Q: The target is a tRNA methyltransferase from Bacillota, possibly just one domain of it.

Target sequence: MSTFIKGLIKNKLKQISVDELVNYGKEYGFTLTQTEAKQIINYLHQKPIDPFTSNGREVMFRDLARITDLETARKAQKVFYKLIKSYGVEHLFDE

Starting minibinder: SPALVIMAKFIYPFFFHPPPGVKNSRRTRRAIRRAKRESRRLLREARTEDEREAPQFALILLNLAEANGGAASEEQVRELMRMLRDFMRR

In silico complex, binder last:
Amino acid sequence: MSTFIKGLIKNKLKQISVDELVNYGKEYGFTLTQTEAKQIINYLHQKPIDPFTSNGREVMFRDLARITDLETARKAQKVFYKLIKSYGVEHLFDE
Amino acid sequence: SPALVIMAKFIYPFFFHPPPGVKNSRRTRRAIRRAKRESRRLLREARTEDEREAPQFALILLNLAEANGGAASEEQVRELMRMLRDFMRR
């Protein structure tokens, strides 16, 4: 898998706006507050994230649970795995 | 390569989202055409499969942006090309 493609994904995650995050969240059944969205965006900016490895994702979902709650983090995990399966991109995330 | 097309469709809305608010889509179309020409040149000059994959992927994204008529902005096209050039330079 190309590091260029992973770079594009990571770049977008670090550039997502509060409005984008809230709107995408609504499409997938999340009702994030403006405060929660800002905290998630700060987290994405401040932490070295690695969504392409199993360990990196585990850390990200644990931290999401702290920012929001356990139910939201579990739902996000289910949505993530459903999305990568439906798009056929599991191999990007199988480290 | 079907895998690259599927990947590009997955990434496209994240990179070229949001809704159209671009008032001059002709500027965006010109930027896309220039970006496609540069990407084809980089593809011809690539020496390894890793170096070929990046401009191939960029071309798929640019074709999607062109087909979706004004769904991309000139700034987003420039950002894509900056990232591609940075990747190809090493």

A: Every structure and outcome here is a computed prediction, and none is a measurement.

Q: What happens with A54->L, in helix 3 of the binder?

A: It scores below the starting design, which remains the baseline. A54 rests against the target's F4, whereas the leucine version cannot be placed on the target with confidence. A larger side chain probably lacks room beside that ring.

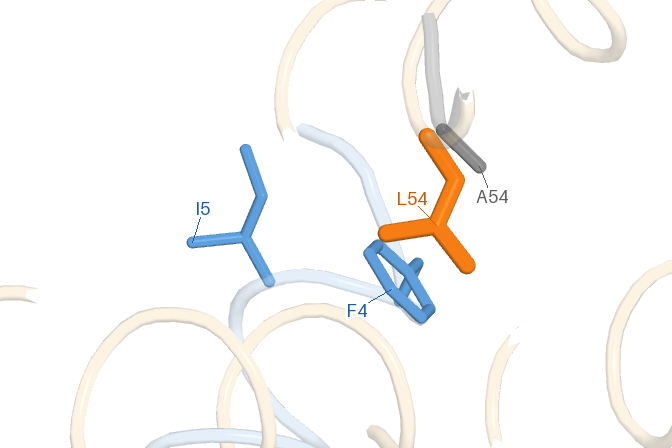
A54->L overlaid on the earlier pose near target F4 and I5, with the old side chain gray, the new one orange and target residues blue. In every panel, a dashed line is a polar contact in that particular model; the text follows the consensus of the predictions, so the two can differ.

Q: And M83->Q, in helix 4?

A: Predicted binding is improved, and this candidate becomes the baseline. Methionine lies against target L8 and N11. Glutamine keeps that packing and adds a hydrogen bond to N11, so its amide seems to suit a spot where hydrophobic and polar surfaces meet. Meanwhile, binder E79 loses its hydrogen bond to target Q15.

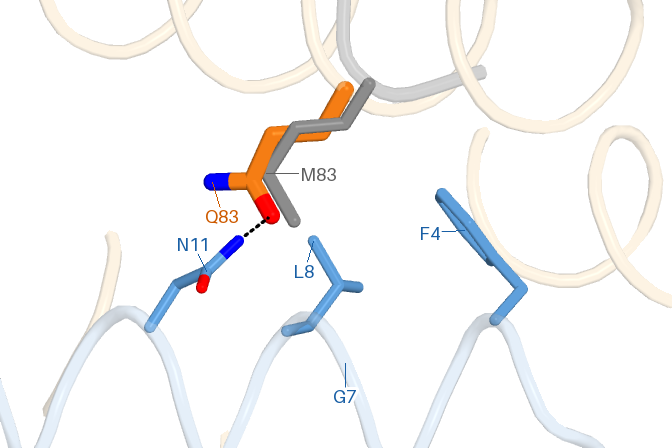
M83->Q with target F4, G7, L8 and N11.

Q: How does I11->A in helix 1 fare?

A: It is expected to hurt and is dropped. Isoleucine meets the target's I9, while alanine makes no lasting contact, probably leaving a hydrophobic gap. Binder F10 picks up target I84, but binder F14 comes away from target Y24.

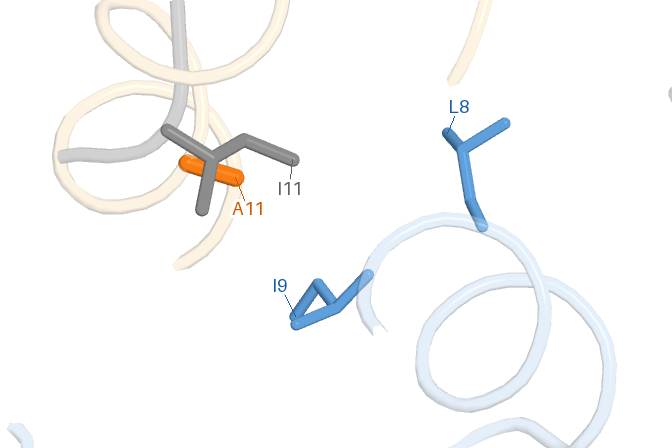
I11->A with target L8 and I9.

Q: What about Q76->R, in helix 4?

A: The swap is predicted to be neutral, so the baseline stays. Glutamine has no consistent partner on the target, and arginine brings a positive charge close to the target's positive K12. Binder F14 gains packing with target I9, K12 and L13, which might offset any repulsion.

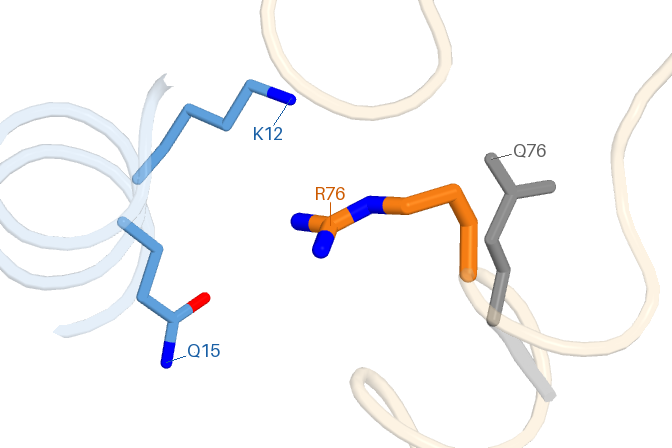
Q76->R with target K12 and Q15.

Q: Suppose helix 1 takes P13->G?

A: That scores below the baseline and is not kept. Both residues only graze target Y24, so direct contact explains little. Nearby, binder F15 loses target L8, although binder I11, F14 and E79 gain contacts. Replacing rigid proline with flexible glycine may loosen this stretch of backbone.

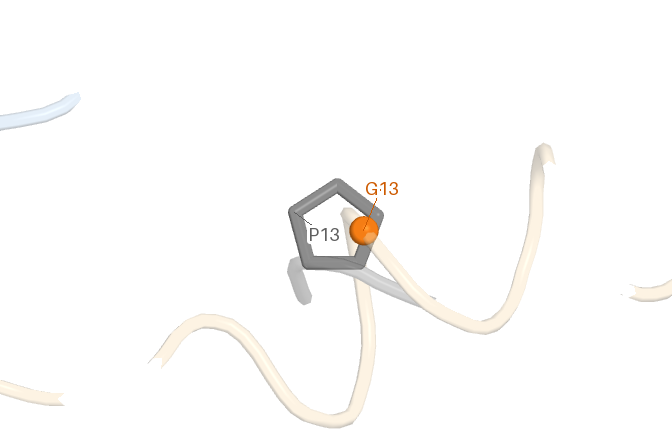
P13->G, with no target residue near enough to show.

Q: What do M7->A and F15->L do together in helix 1?

A: The pair is predicted to be beneficial, and both swaps enter the baseline. M7 reaches target M1, V89 and L92, whereas alanine just brushes I5 and V89. Leucine retains the contacts of F15 with target L8 and K12.

Binder F10 gains target I84 and binder F14 gains target I9 and K12, while binder E53 lets go of target S2. Smaller side chains may let the helix settle differently, but neither swap can be credited alone.

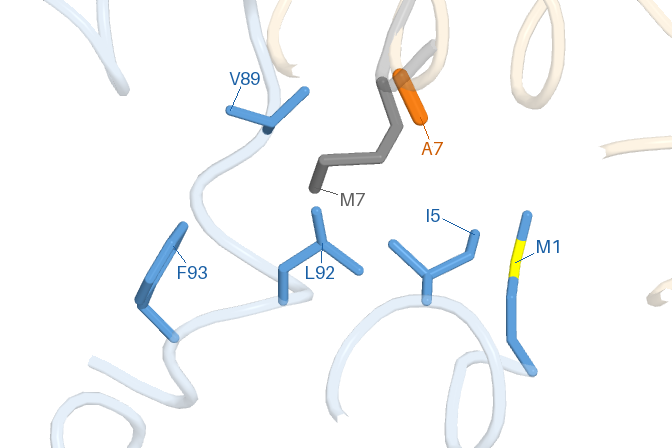
M7->A with target M1, I5, V89, L92 and F93.

Q: And I6->A in helix 1, with N24->D in a loop?

A: This candidate scores above the baseline and replaces it. Isoleucine and alanine both skim target Y87 and V89, and neither loop residue engages the target. The new contact is between binder K9 and target Y87. Trimming position 6 could make room for it, though the contributions of the two swaps cannot be separated.

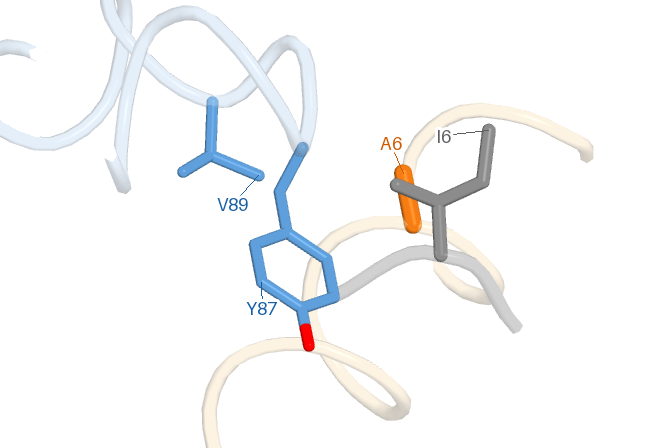
I6->A with target Y87 and V89.

Q: What comes of the binder swap F87->Y, in helix 4?

A: Predicted binding is essentially unchanged, and phenylalanine stays. Either ring sits against target T3 and F4. The aromatic surface appears to do the work, with no new hydrogen bond from the hydroxyl.

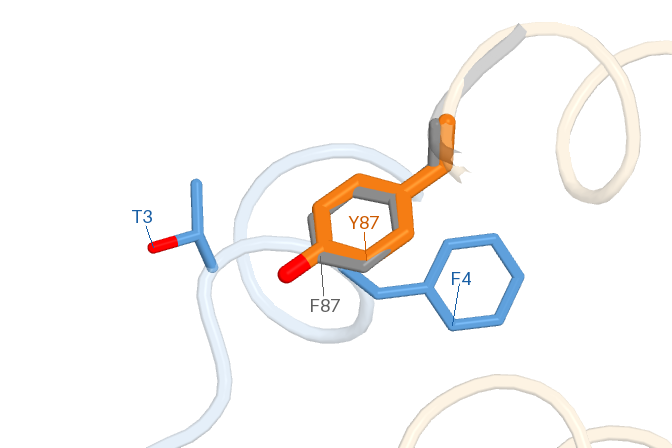
F87->Y with target T3 and F4.

Q: How about V22->P, in a loop?

A: It scores about level with the baseline and is left out. Neither valine nor proline holds a contact with the target, and the loop seems to tolerate the stiffer backbone.

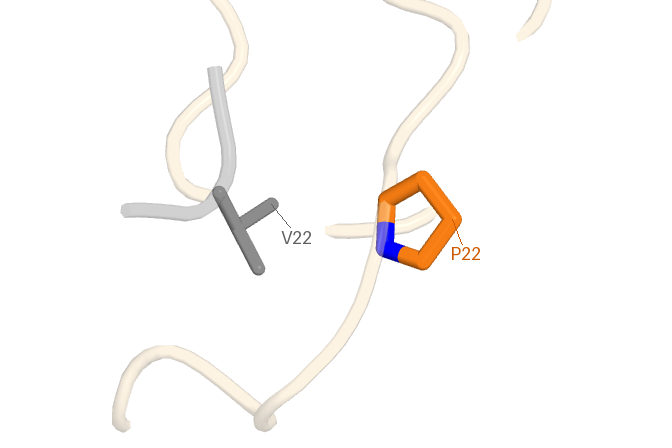
V22->P with the old binder overlaid on the new pose and no target residue in range.

Q: What if K9->R in helix 1 is combined with A54->G in helix 3?

A: Together they are expected to make little difference, and neither is adopted. Arginine, another long, positive side chain, lies along target Y87 as lysine does. Glycine keeps only a faint touch on target F4, and binder H17 loses target Y24. Given the earlier leucine result, position 54 seems to tolerate shrinking better than growing.

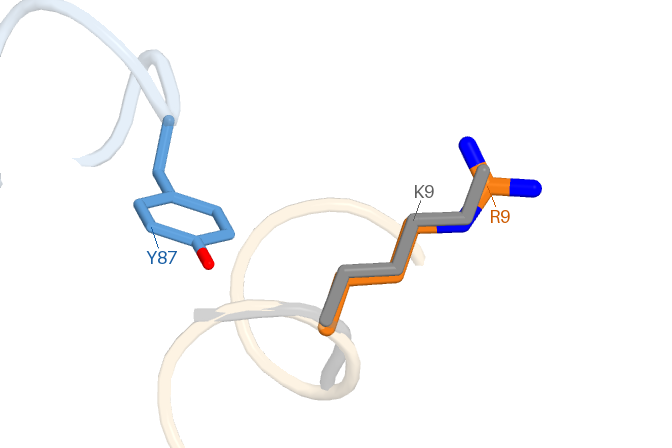
K9->R with target Y87.

Q: And L15->M in helix 1, alongside L84->W in helix 4?

A: Predicted binding is sharply reduced, so both are discarded. In the baseline, L15 contacts target L8 and K12, and L84 contacts target F4. With the swaps, no reliable bound arrangement emerges. A bulky tryptophan crowding F4 is a plausible cause, but the methionine cannot be ruled out.

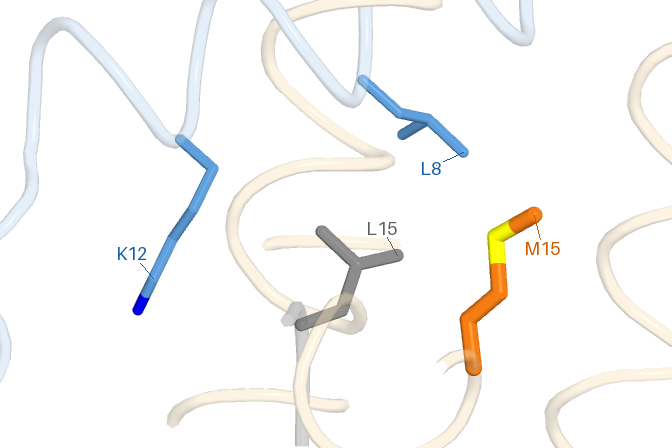
L15->M overlaid on the earlier pose, with target L8 and K12.

Q: What does E79->T do when paired with F87->Y, both in helix 4?

A: The combination is predicted to be neutral, leaving the baseline as it is. In the current baseline, E79 hydrogen-bonds to target Q15, and the shorter threonine gives that up. Tyrosine again preserves the packing with target T3 and F4. Since F87->Y is also neutral alone, the bond to Q15 looks dispensable.

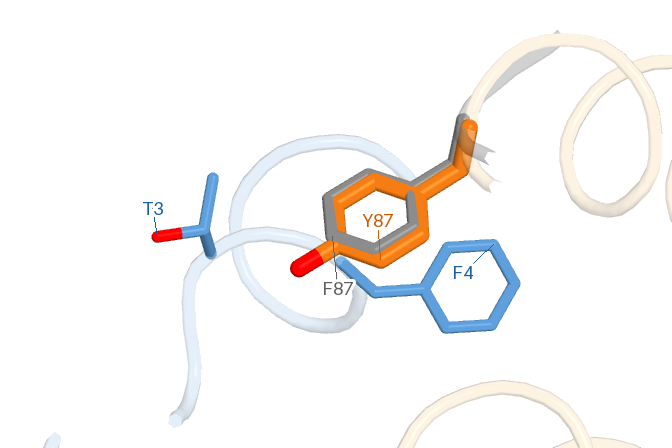
F87->Y with target T3 and F4.

Q: How does helix 1 respond to K9->R with F14->Q?

A: This candidate scores far below the baseline and is set aside. F14 nestles among target I9, K12, L13 and Y24, with a backbone hydrogen bond to Y24, while glutamine holds none of these. Binder F10 also shifts, trading target I84, V89 and F93 for I9 and L83.

Arginine maintains the contact with target Y87 and appears in an earlier neutral pair. Losing the aromatic ring is therefore the likelier cause, although F14->Q is not seen alone.

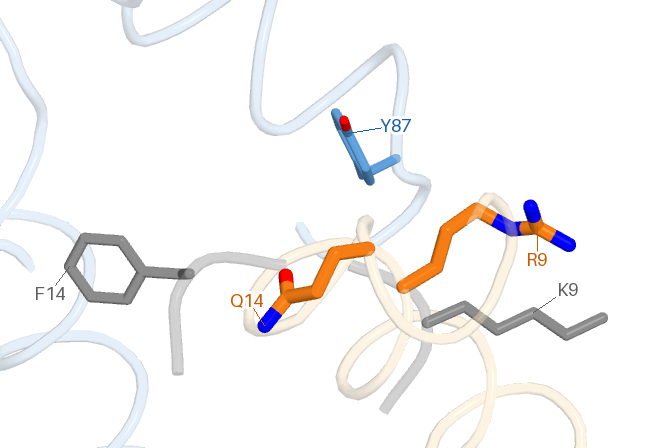
F14->Q and K9->R with target Y87, the old binder overlaid on the new pose.

Q: What about E51->K, in helix 3?

A: It is expected to help, and lysine joins the baseline. Neither side chain makes a stable contact with the target, so the interface offers no direct explanation. Reversing the charge might affect the binder's own fold, but that is speculation.

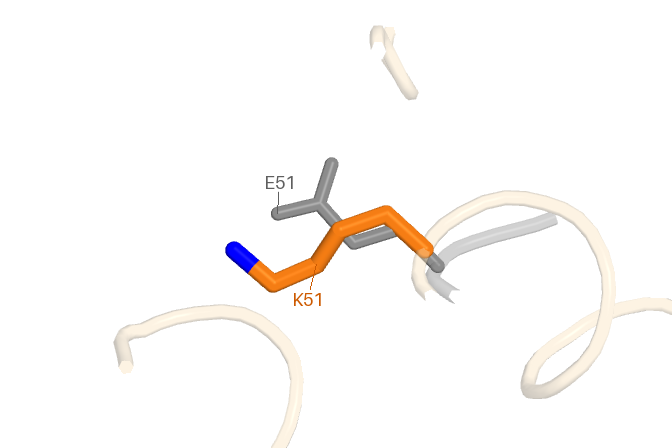
E51->K, with no target residue close enough to appear.

Q: And Q83->R, in helix 4?

A: The swap is predicted to be strongly deleterious, and glutamine is retained. Both residues lie against target L8 and N11 and hydrogen-bond to N11, so the contacts do not account for the drop. Arginine's extra length, or its charge near a lysine-rich target helix, may fit poorly where uncharged methionine and glutamine are accepted.

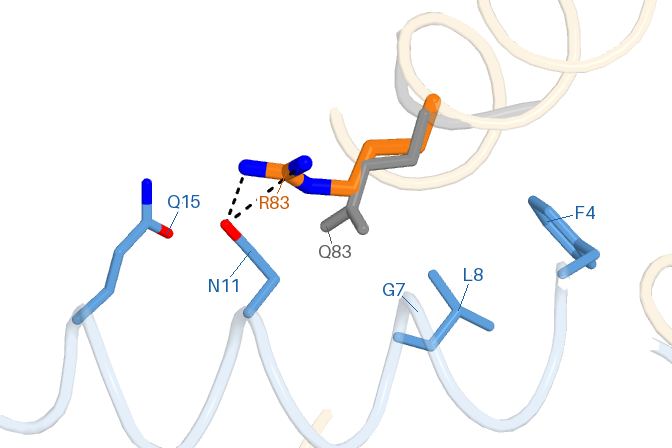
Q83->R with target F4, G7, L8, N11 and Q15.

Q: What follows from A3->R in helix 1 plus Q76->R in helix 4?

A: Predicted binding is about the same, and neither carries forward. Arginine turns the slight touch of A3 on target H91 into fuller packing, and binder A7 gains target I5. Unlike the unengaged glutamine, R76 forms a salt bridge with target E20, but it again sits near target K12. Attraction and repulsion may roughly cancel.

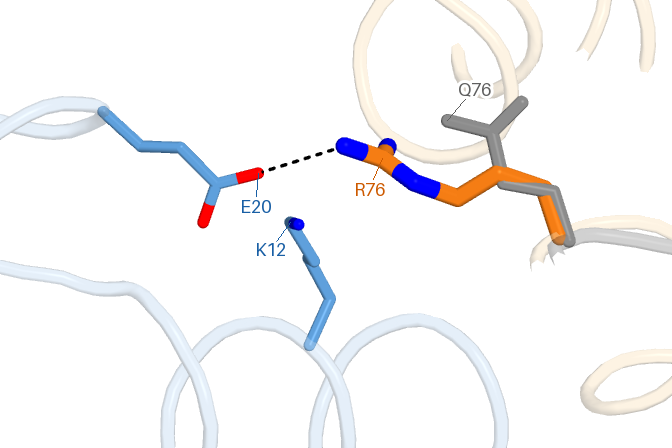
Q76->R with target K12 and E20.

Q: How does L61->W in helix 3 turn out?

A: It is expected to hurt badly, so leucine stays. L61 lightly touches target L8, and tryptophan, despite its size, finds no lasting target contact. Binder I11 loses target L8 as binder A7 gains target I5. The large ring may disturb how the binder's helices fit together around L8.

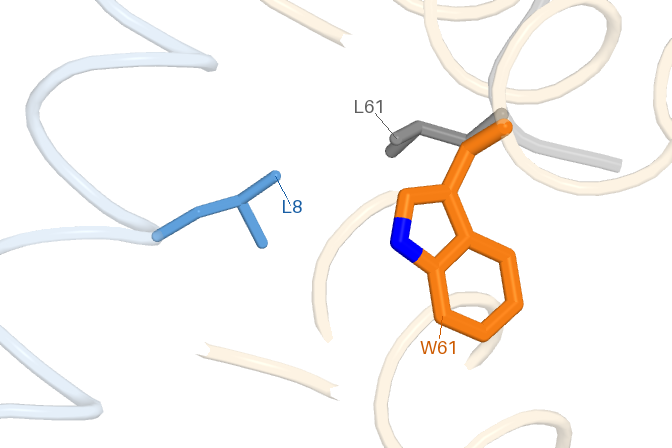
L61->W with target L8.

Q: Which design comes out best overall?

A: The baseline carrying I6->A, M7->A, F15->L, N24->D, E51->K and M83->Q. It scores far above the starting design, and its interface is predicted with confidence.

Its sequence: SPALVAAAKFIYPFLFHPPPGVKDSRRTRRAIRRAKRESRRLLREARTEDKREAPQFALILLNLAEANGGAASEEQVRELMRQLRDFMRR

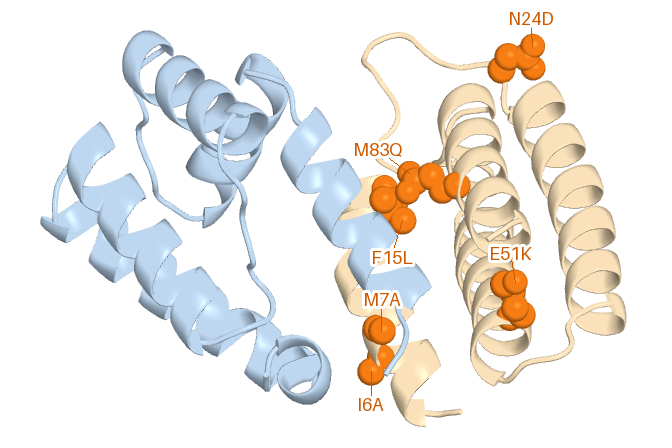
The whole final complex, with the target pale blue, the binder pale orange and side chains that differ from the start as orange spheres.

Q: What does this target want from a binder?

A: The predictions favor a closely fitted hydrophobic surface around the target's first helix. Binder A54, F57, L84 and F87 surround target F4, while binder I11, F57 and L80 cover target L8, with I11 also reaching I9. Position 54 is best kept small, position 11 needs more hydrophobic bulk than alanine offers, and position 87 accepts phenylalanine or tyrosine.

Aromatic rings in binder helix 1 extend the interface. F10 lies among target L83, I84, Y87, V89 and F93. In the best design, F14 rests against target Y24 and makes a backbone hydrogen bond to target K12.

Among the polar residues, uncharged glutamine is favored at binder position 83, where it hydrogen-bonds to target N11. Binder E53 hydrogen-bonds to target S2, and a long side chain at binder position 9 lies along target Y87. Alanines at 6 and 7, leucine at 15 and aspartate at 24 are supported only as parts of paired swaps, and the benefit of K51 is unexplained.

The predictions argue against leucine at 54, tryptophan at 61, arginine at 83, alanine at 11 and glycine at 13. Tryptophan at 84 and glutamine at 14 are also suspect, though each appears only with another swap. Added contacts do not necessarily improve predicted binding, and a side chain's fit seems to matter more than its reach.